Antibody mutations against a Streptomyces acyl carrier protein

An aspartate in a loop, flanked by glutamines and close to two glutamates, was the landmark of this site. It belonged to our target, an acyl carrier protein from an unclassified Streptomyces, and the binder was an antibody Fv.

The target sequence: MNSENALEAITQVIRQLSEEQDQPIDHDTRLNEDLGLDSLSQIEVITSVEKLLSLTVPDDQVAKIRTVGDIVTVVLALSR

The starting antibody: VH: EVQLQESGPSLVKPSQTLSLTCSVTGDSVTKTGVSWIRKFPGNKLEYMGYINRNGKPSYHPSLKSRISITRDTSKNQHYLQLSSVTTEDTATYYCANFRRGYWGEGTLVTVSA VL: DIVLTQSPATLSVTPGDSVSLSCRASQSVLKQLHWYQQKSHESPRLLIKYASTLESGIPSRFSGSGSGTDFTLSINSVETEDFGMYFCQQSMKFPRTFGGGTKLEIK

Structure prediction before any mutation:
Amino acid sequence: MNSENALEAITQVIRQLSEEQDQPIDHDTRLNEDLGLDSLSQIEVITSVEKLLSLTVPDDQVAKIRTVGDIVTVVLALSR
Amino acid sequence: EVQLQESGPSLVKPSQTLSLTCSVTGDSVTKTGVSWIRKFPGNKLEYMGYINRNGKPSYHPSLKSRISITRDTSKNQHYLQLSSVTTEDTATYYCANFRRGYWGEGTLVTVSA
Amino acid sequence: DIVLTQSPATLSVTPGDSVSLSCRASQSVLKQLHWYQQKSHESPRLLIKYASTLESGIPSRFSGSGSGTDFTLSINSVETEDFGMYFCQQSMKFPRTFGGGTKLEIK
């Protein structure tokens, strides 16, 4: 799995779970400030990414996620 | 039931600013965003931009220098401004929410001297 | 921007005929491809979302297929109310883009 493929997968999850999000999404996109995702919605995104990619993101890593790029980084590290 | 309704002048002179309103009923502009789309003569559709439920706009790159999308939460309305118009901006303008499947009725704006 | 190319531009048929409309994307949009119908003096109406999912209230004679770059909208036994314009739209990348449309008209 590479960075571009991870970004595409994560973006699909975000757009499906947050039906009101039609803006551009890139690595620098902030989950709360830019996408308006509250804590529950962010957990739902991460959980859906875990299910899609068959990963388990440690809770202390979840707590550090702020941007879409942060999810990409965690996913790439865990999929090695 | 959610309804979107475009309103504004039907005739605008070249070099002026086109200003349109999208009035939302049955939902709140703070819960859902809106997209602006236009249909040119000849049936070509162009996505112009989007404003999310937090009020942050995103614009088509080709329009970014001329477009402004804003809202008024107390009036439950969205606004489109397109500056420096030419006759090539003549189109039917729509506001829409693609994720919820709602479109306004559209409003024809003609740019003519 | 992702370019969507629809073919044919016009399709002339008799009610009862079955037809297929094509939409080709300039790069993969996975299944993020939607189909709209627009009749004269009306707003576009969503028919198919995510390539193959029929929108609620749309007759089952409409169906969609494809993924990646090649997509098809099929109408089994066209009815007189089906004549009008058909557009595909992608939601894979901002900005959303539309195909040039296919006009379905009576022969």
């Amino acid at each position: 799995m590479n960075s571009e493929n991870a970004l595409e997968a994560i973006t699909q999850v975000i757009r499906q779970l947050s039906e009101e999000q039609d803006q551009p999404i890139d690595h620098d996109t902030r989950l709360n400030e830019d996408l308006g995702l509250d804590s529950l919605s962010q957990i739902e995104v991460i959980t859906s990414v875990e299910k899609l990619l068959s990963l388990t993101v440690p809770d202390d890593q979840v707590a550090k996620i702020r941007t879409v790029g942060d999810i990409v980084t965690v996913v790439l590290a865990l999929s090695r | 039931e959610v309804q979107l309704q475009e309103s504004g002048p039907s005739l605008v002179k070249p070099s002026q600013t086109l200003s349109l309103t999208c009035s939302v009923t049955g939902d709140s502009v703070t819960k859902t965003g809106v997209s602006w789309i236009r249909k040119f003569p000849g049936n070509k559709l162009e996505y112009m931009g989007y404003i999310n439920r937090n009020g942050k706009p995103s614009y088509h790159p080709s329009l970014k220098s001329r477009i402004s999308i804003t809202r008024d939460t107390s009036k439950n309305q969205h606004y489109l401004q397109l500056s420096s118009v030419t006759t090539e901006d003549t189109a039917t303008y729509y506001c829409a929410n693609f994720r919820r499947g709602y479109w306004g009725e559209g409003t024809l704006v003609t740019v003519s001297a | 921007d992702i370019v969507l190319t629809q073919s044919p531009a016009t399709l002339s048929v008799t009610p009862g005929d079955s037809v297929s409309l094509s939409c080709r994307a300039s790069q993969s949009v996975l299944k993020q491809l939607h189909w709209y119908q627009q009749k004269s003096h009306e707003s576009p109406r969503l028919l198919i979302k995510y390539a193959s999912t029929l929108e609620s209230g749309i007759p089952s004679r409409f169906s969609g297929s494809g993924s990646g770059t090649d997509f098809t909208l099929s109408i089994n036994s066209v009815e007189t109310e089906d004549f009008g314009m058909y557009f595909c739209q992608q939601s894979m990348k901002f900005p959303r883009t539309f195909g040039g449309g296919t006009k379905l008209e009576i022969k």

Every structure and outcome here came from computation, and nothing was measured at the bench. Antibody residues carry H: or L: for the heavy or light chain and are numbered sequentially along each, while target residues have no prefix.

At the start, that aspartate, Asp22, formed hydrogen bonds with H:Ser35 and H:Tyr47 and a salt bridge with L:Arg96. The light chain also reached the neighboring helix at Glu8 and Gln12. Each variant was built on the best design so far, the parent sequence, and compared with it.

1. We began with H:Y50W + H:S58D. H:Tyr50, in CDR-H2, hydrogen-bonded to the Glu20 backbone and lay against Glu20, Asp22 and Gln23, while H:Ser58 rested on Gln23 and Pro24. Our calculations indicated that the pair disfavored complex formation, and no reliable binding geometry emerged. A bulkier ring may have crowded the loop, or the new carboxylate may have been repelled by its acids.

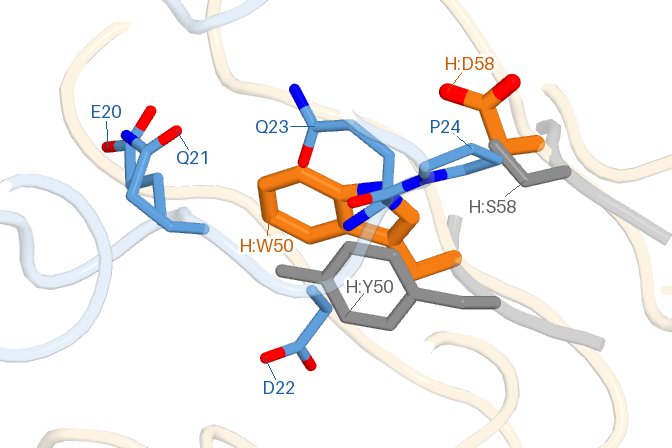
H:Y50W + H:S58D beside target residues Glu20 to Pro24, with old side chains gray, new ones orange and the target blue. These views use one predicted model apiece and draw its polar contacts as dashes; some don't hold up in repeat predictions, and the text doesn't count them.

2. H:T32I replaced a CDR-H1 threonine that only grazed Glu20. With it included, the binder was predicted to track the parent sequence closely, so the parent stayed. The isoleucine found no lasting contact, and nearby H:Asn52 traded a hydrogen bond to the Asp34 backbone for one to Gln23. The threonine apparently contributed little.

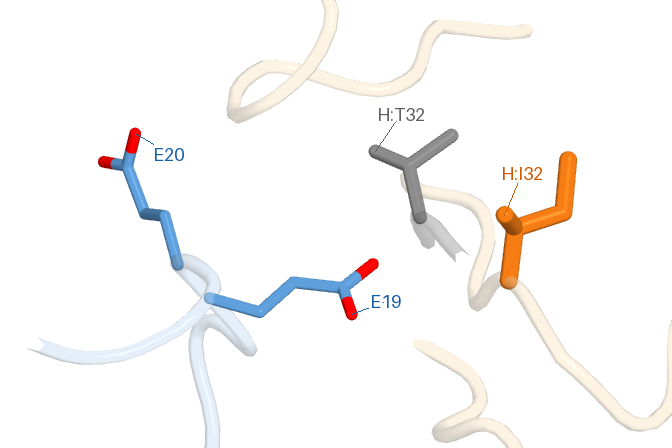
H:T32I with Glu19 and Glu20.

3. H:T32N + L:M92N changed that same threonine along with a CDR-L3 methionine that leaned on Glu8. The likely effect, by our calculations, was weaker binding, and the placement of the antibody became uncertain. A short, polar asparagine may have covered the helix less well than methionine, although neither mutation was tested alone.

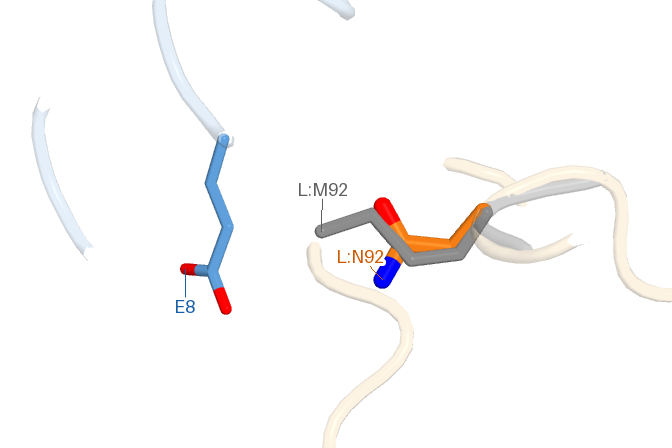
L:M92N with Glu8, the variant laid onto the earlier design's pose.

4. H:F98R altered a CDR-H3 phenylalanine that had only marginal contact with Asp22. This variant's predicted binding fell far below that of the parent sequence, with no dependable model of the complex. So slight a contact did not explain the loss. Perhaps the ring supported the antibody's own loop structure, a job a flexible, charged arginine would do poorly.

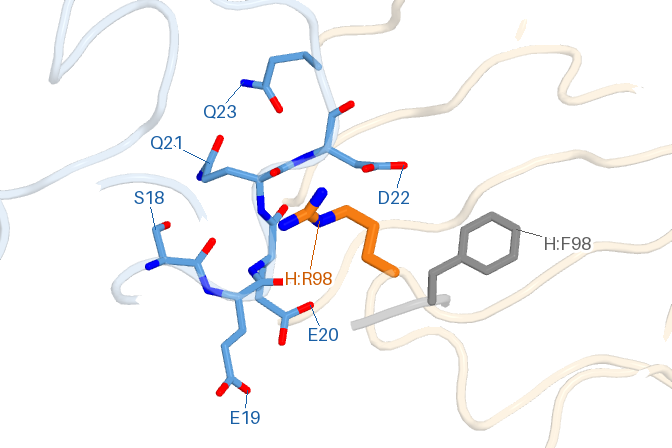
H:F98R with Ser18 to Gln23, the variant laid onto the earlier design's pose.

5. L:L30M exchanged a CDR-L1 leucine that sat against Gln12. With methionine in place, modelled binding was about the same as for the parent sequence, which we kept. The new side chain merely brushed Gln12, so its added flexibility seemed to bring no extra coverage of the helix.

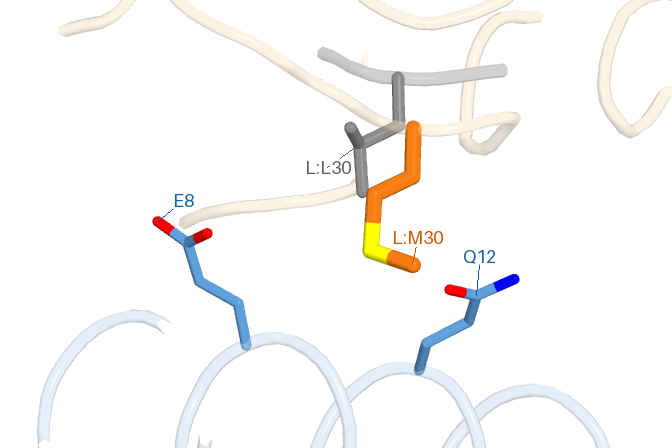
L:L30M with Glu8 and Gln12.

6. L:L30F put an aromatic ring in place of the same leucine on Gln12. Following this mutation, the antibody was predicted to bind more strongly, and it became the parent sequence. The phenylalanine spanned both Glu8 and Gln12. L:Met92 also gained contact with Thr11 and Gln12, and H:Asn54 hydrogen-bonded to the Glu33 backbone. Glutamate and glutamine have nonpolar stems, and a broad ring probably covered these better than leucine or methionine could.

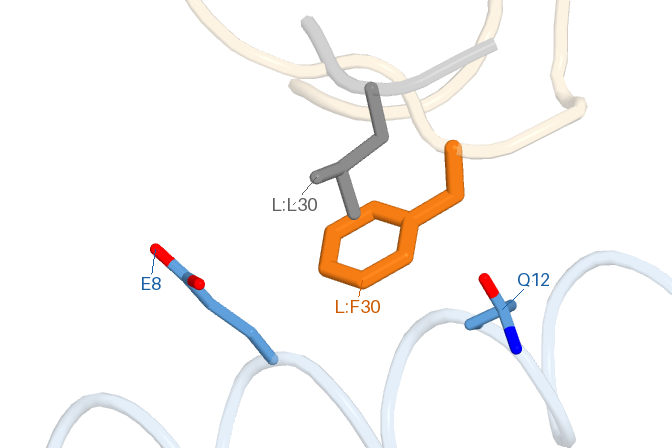
L:L30F with Glu8 and Gln12.

7. H:K56R + L:S91D changed a CDR-H2 lysine that formed a salt bridge with Asp34 and a CDR-L3 serine whose backbone hydrogen-bonded to Arg15. Our calculations indicated that the pair strongly disfavored complex formation, leaving no trustworthy pose. Arginine preserved the positive charge, so one might suspect the aspartate, brought close to an acidic target, but the two effects could not be separated.

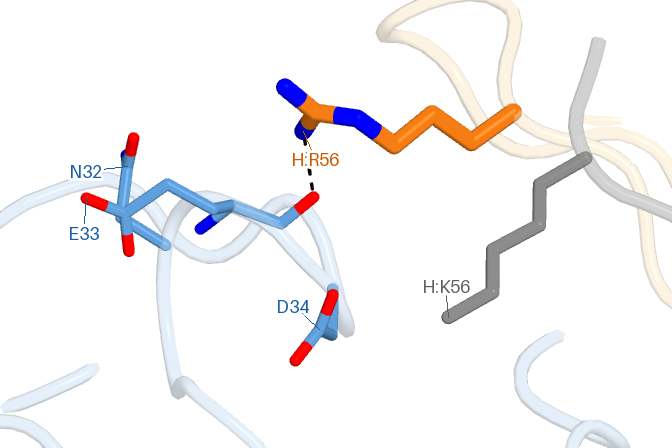
H:K56R with Asn32, Glu33 and Asp34.

8. H:N52K lengthened a CDR-H2 asparagine that, in this parent, lightly touched Gln23 and Asp34. With the lysine included, the binder was expected to underperform the parent sequence by a wide margin, and its position on the target was unresolved. The contacts offered no clear reason. As at H:98, a positive charge near acidic residues was not enough, possibly because the longer side chain did not fit.

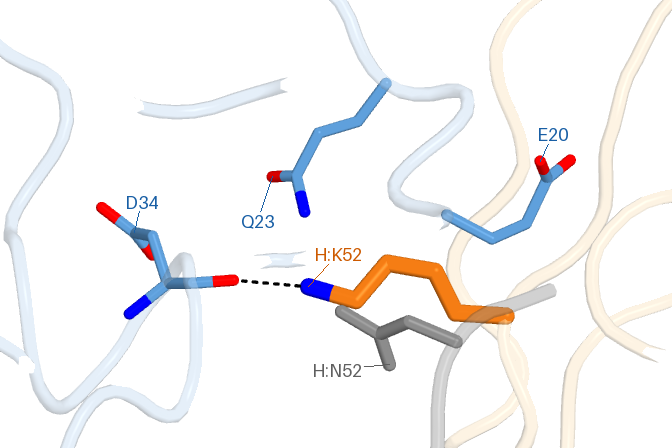
H:N52K with Glu20, Gln23 and Asp34.

9. H:R100N removed a CDR-H3 arginine that had no persistent contact with the target. The predicted effect was binding neither stronger nor weaker, and the parent sequence remained. Asparagine made no lasting contact either, and a hydrogen bond from H:Thr32 to Glu20 disappeared. In this background the charge seemed dispensable.

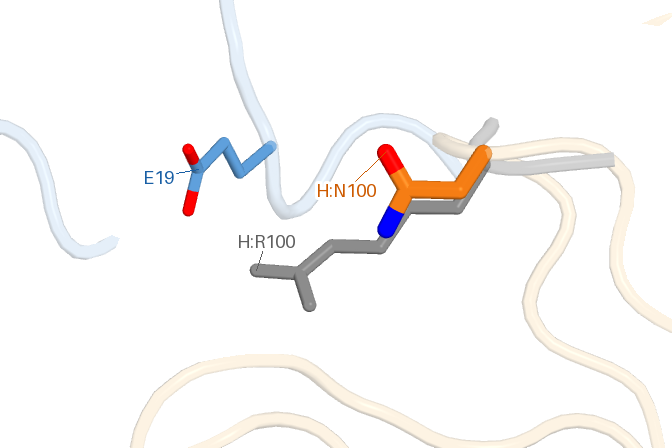
H:R100N with Glu19.

10. L:R96Y replaced the CDR-L3 arginine that lay against Asp22 and formed the salt bridge with it. This variant's computed binding paralleled that of the parent sequence, so arginine was retained. The tyrosine hydrogen-bonded to Arg15 and to the backbone of Asp22 and Gln23, and rested on Pro24. Meanwhile, the backbone of H:Phe98 and H:Arg99 formed hydrogen bonds with Asp22. These gains plausibly offset the missing salt bridge and other losses, including light-chain packing on Gln12 and Gln16.

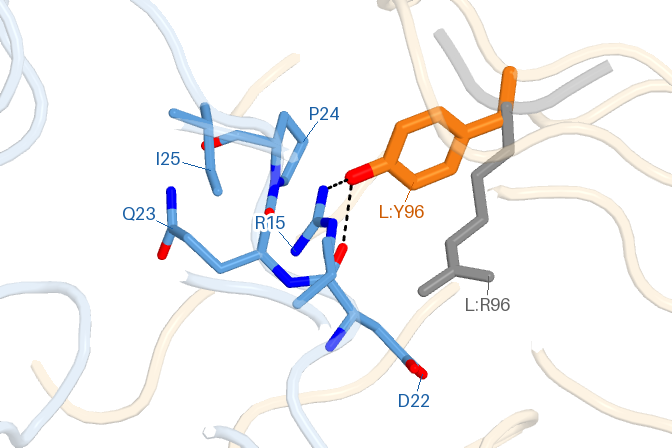
L:R96Y with Arg15 and Asp22 to Ile25, the old binder laid onto the new pose.

11. H:R99K + L:M92L made two conservative exchanges. H:Arg99, in CDR-H3, lay against Glu19, while L:Met92 covered Glu8, Thr11 and Gln12 and bonded through its backbone to Arg15. With both in place, predicted binding was stronger than for the parent sequence, and both were carried forward. The lysine reached Gln21 as well as Glu19. The leucine kept the contacts with Thr11, Gln12 and Arg15, while its neighbor L:Lys93 packed against Glu8. H:Arg53 gained a salt bridge with Glu20, and H:Lys56 lost its bridge with Asp34. A closer fit to the loop, the helix or both may have been responsible.

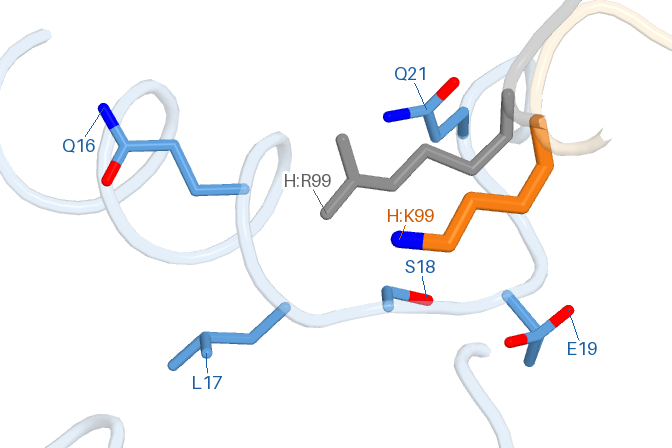
H:R99K with Gln16 to Glu19 and Gln21.

12. H:T32I came up again, now with the threonine just skimming Glu19. Following the mutation, the antibody was predicted to bind about as strongly as before, and the parent sequence stood. Isoleucine again made no stable contact, which suggested that this position lay at the fringe of the interface.

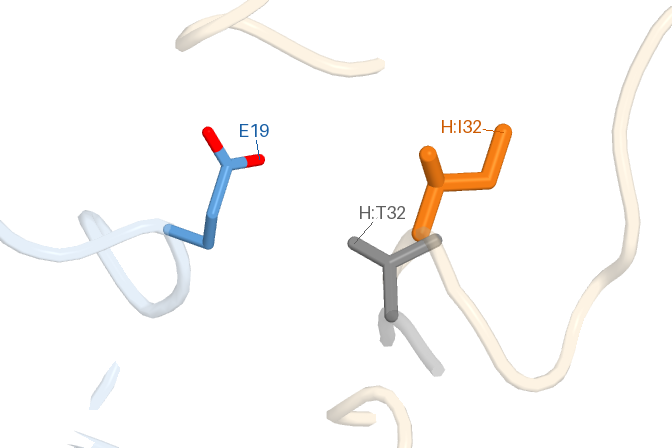
H:T32I with Glu19.

13. L:Y50W enlarged a CDR-L2 tyrosine that rested on Gln16 and hydrogen-bonded to Gln21. Our calculations indicated that it disfavored complex formation, so tyrosine stayed. The tryptophan lay against Arg15 and Gln16 but made no bond to Gln21. The added packing apparently did not make up for losing the tyrosine and its hydroxyl.

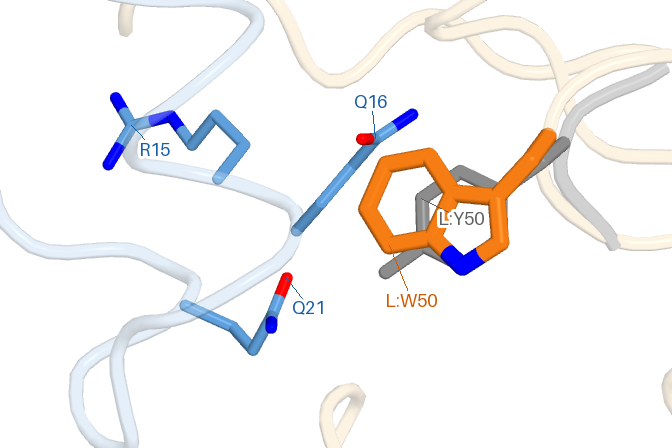
L:Y50W with Arg15, Gln16 and Gln21.

14. L:F30L + L:L92D changed two residues on the helix: the phenylalanine over Glu8 and Gln12, and the leucine over Thr11 and Gln12, whose backbone bonded to Arg15. With this pair included, the binder was predicted to underperform the parent sequence severely, and no convincing complex formed in the model. Going back to leucine presumably gave up the gain of variant 6, while aspartate replaced a nonpolar contact with a negative charge near Glu8.

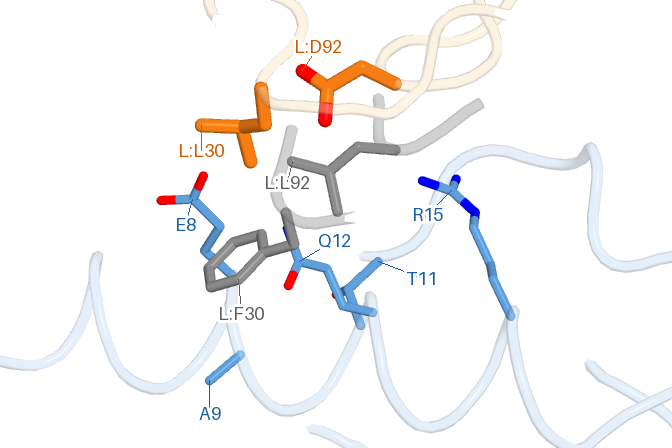
L:F30L + L:L92D with Glu8, Ala9, Thr11, Gln12 and Arg15.

15. L:F30L + L:L92Q changed the same two helix contacts, this time with an uncharged amide at L:92. The expected effect was much weaker binding. L:Leu30 made no sustained contact, L:Gln92 only grazed Arg15, and L:Lys93 lost both its packing and its salt bridge with Glu8. Charge repulsion therefore could not explain both variants. Loss of nonpolar cover on the helix fitted both, though each position's share remained unknown.

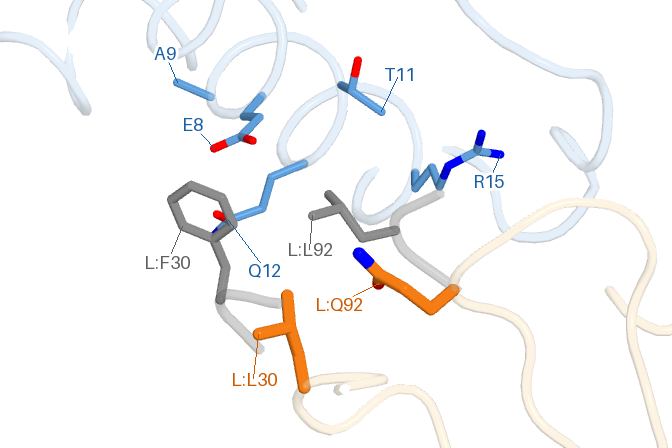
L:F30L + L:L92Q with Glu8, Ala9, Thr11, Gln12 and Arg15.

16. L:Q32L replaced a CDR-L1 glutamine that hydrogen-bonded to the Gln12 backbone and lay against Gln12 and Arg15. This variant's predicted binding outperformed the parent sequence, and the mutation was kept. Leucine gave up the hydrogen bond but preserved both packing contacts. It probably suited the stems of those residues better, and it would cost less to strip of water than an amide.

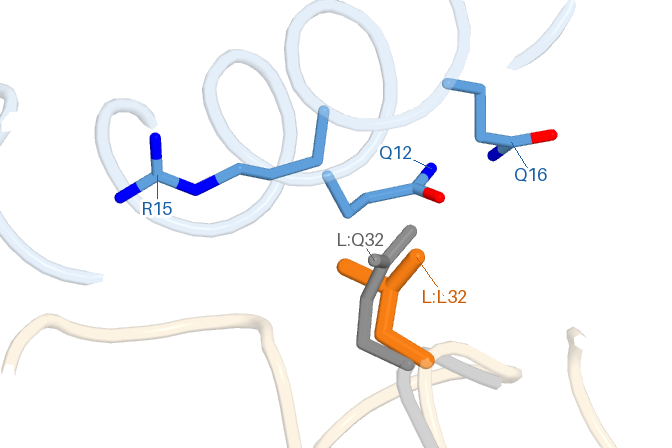
L:Q32L with Gln12, Arg15 and Gln16.

Variant 16 was the best design overall, carrying L:L30F + L:Q32L + L:M92L + H:R99K. Its interface was modelled with confidence, and its predicted binding was far better than at the start.

The final antibody: VH: EVQLQESGPSLVKPSQTLSLTCSVTGDSVTKTGVSWIRKFPGNKLEYMGYINRNGKPSYHPSLKSRISITRDTSKNQHYLQLSSVTTEDTATYYCANFKRGYWGEGTLVTVSA VL: DIVLTQSPATLSVTPGDSVSLSCRASQSVFKLLHWYQQKSHESPRLLIKYASTLESGIPSRFSGSGSGTDFTLSINSVETEDFGMYFCQQSLKFPRTFGGGTKLEIK

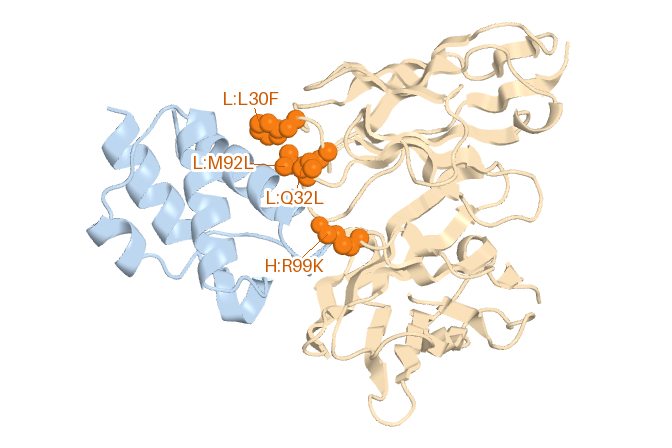
The whole final complex, with the target pale blue, the binder pale orange and the side chains that differ from the start as orange spheres.

So what did this target want? On the helix from Glu8 to Arg15, the predictions favored nonpolar side chains despite the polar surface: phenylalanine at L:30, leucine at L:32 and, with less direct evidence, leucine at L:92. L:Lys93 paired with Glu8 alongside them, and L:50 did better as tyrosine than as tryptophan.

On the acidic loop, the favored design used hydrogen bonds and well-placed positive charges. H:Ser35, H:Tyr47 and L:Arg96 held Asp22, although tyrosine served about equally at L:96. H:Tyr50 and H:Arg53 engaged Glu20, and H:Lys99 covered Glu19 and Gln21. H:32 tolerated isoleucine, and H:100 tolerated asparagine when tested, though its arginine paired with Glu19 in the final model.

The predictions argued against adding positive charge at H:52 or H:98 simply because acids lay nearby. They also disfavored every variant that introduced an aspartate or made L:92 polar, with the caution that each of those carried a second mutation.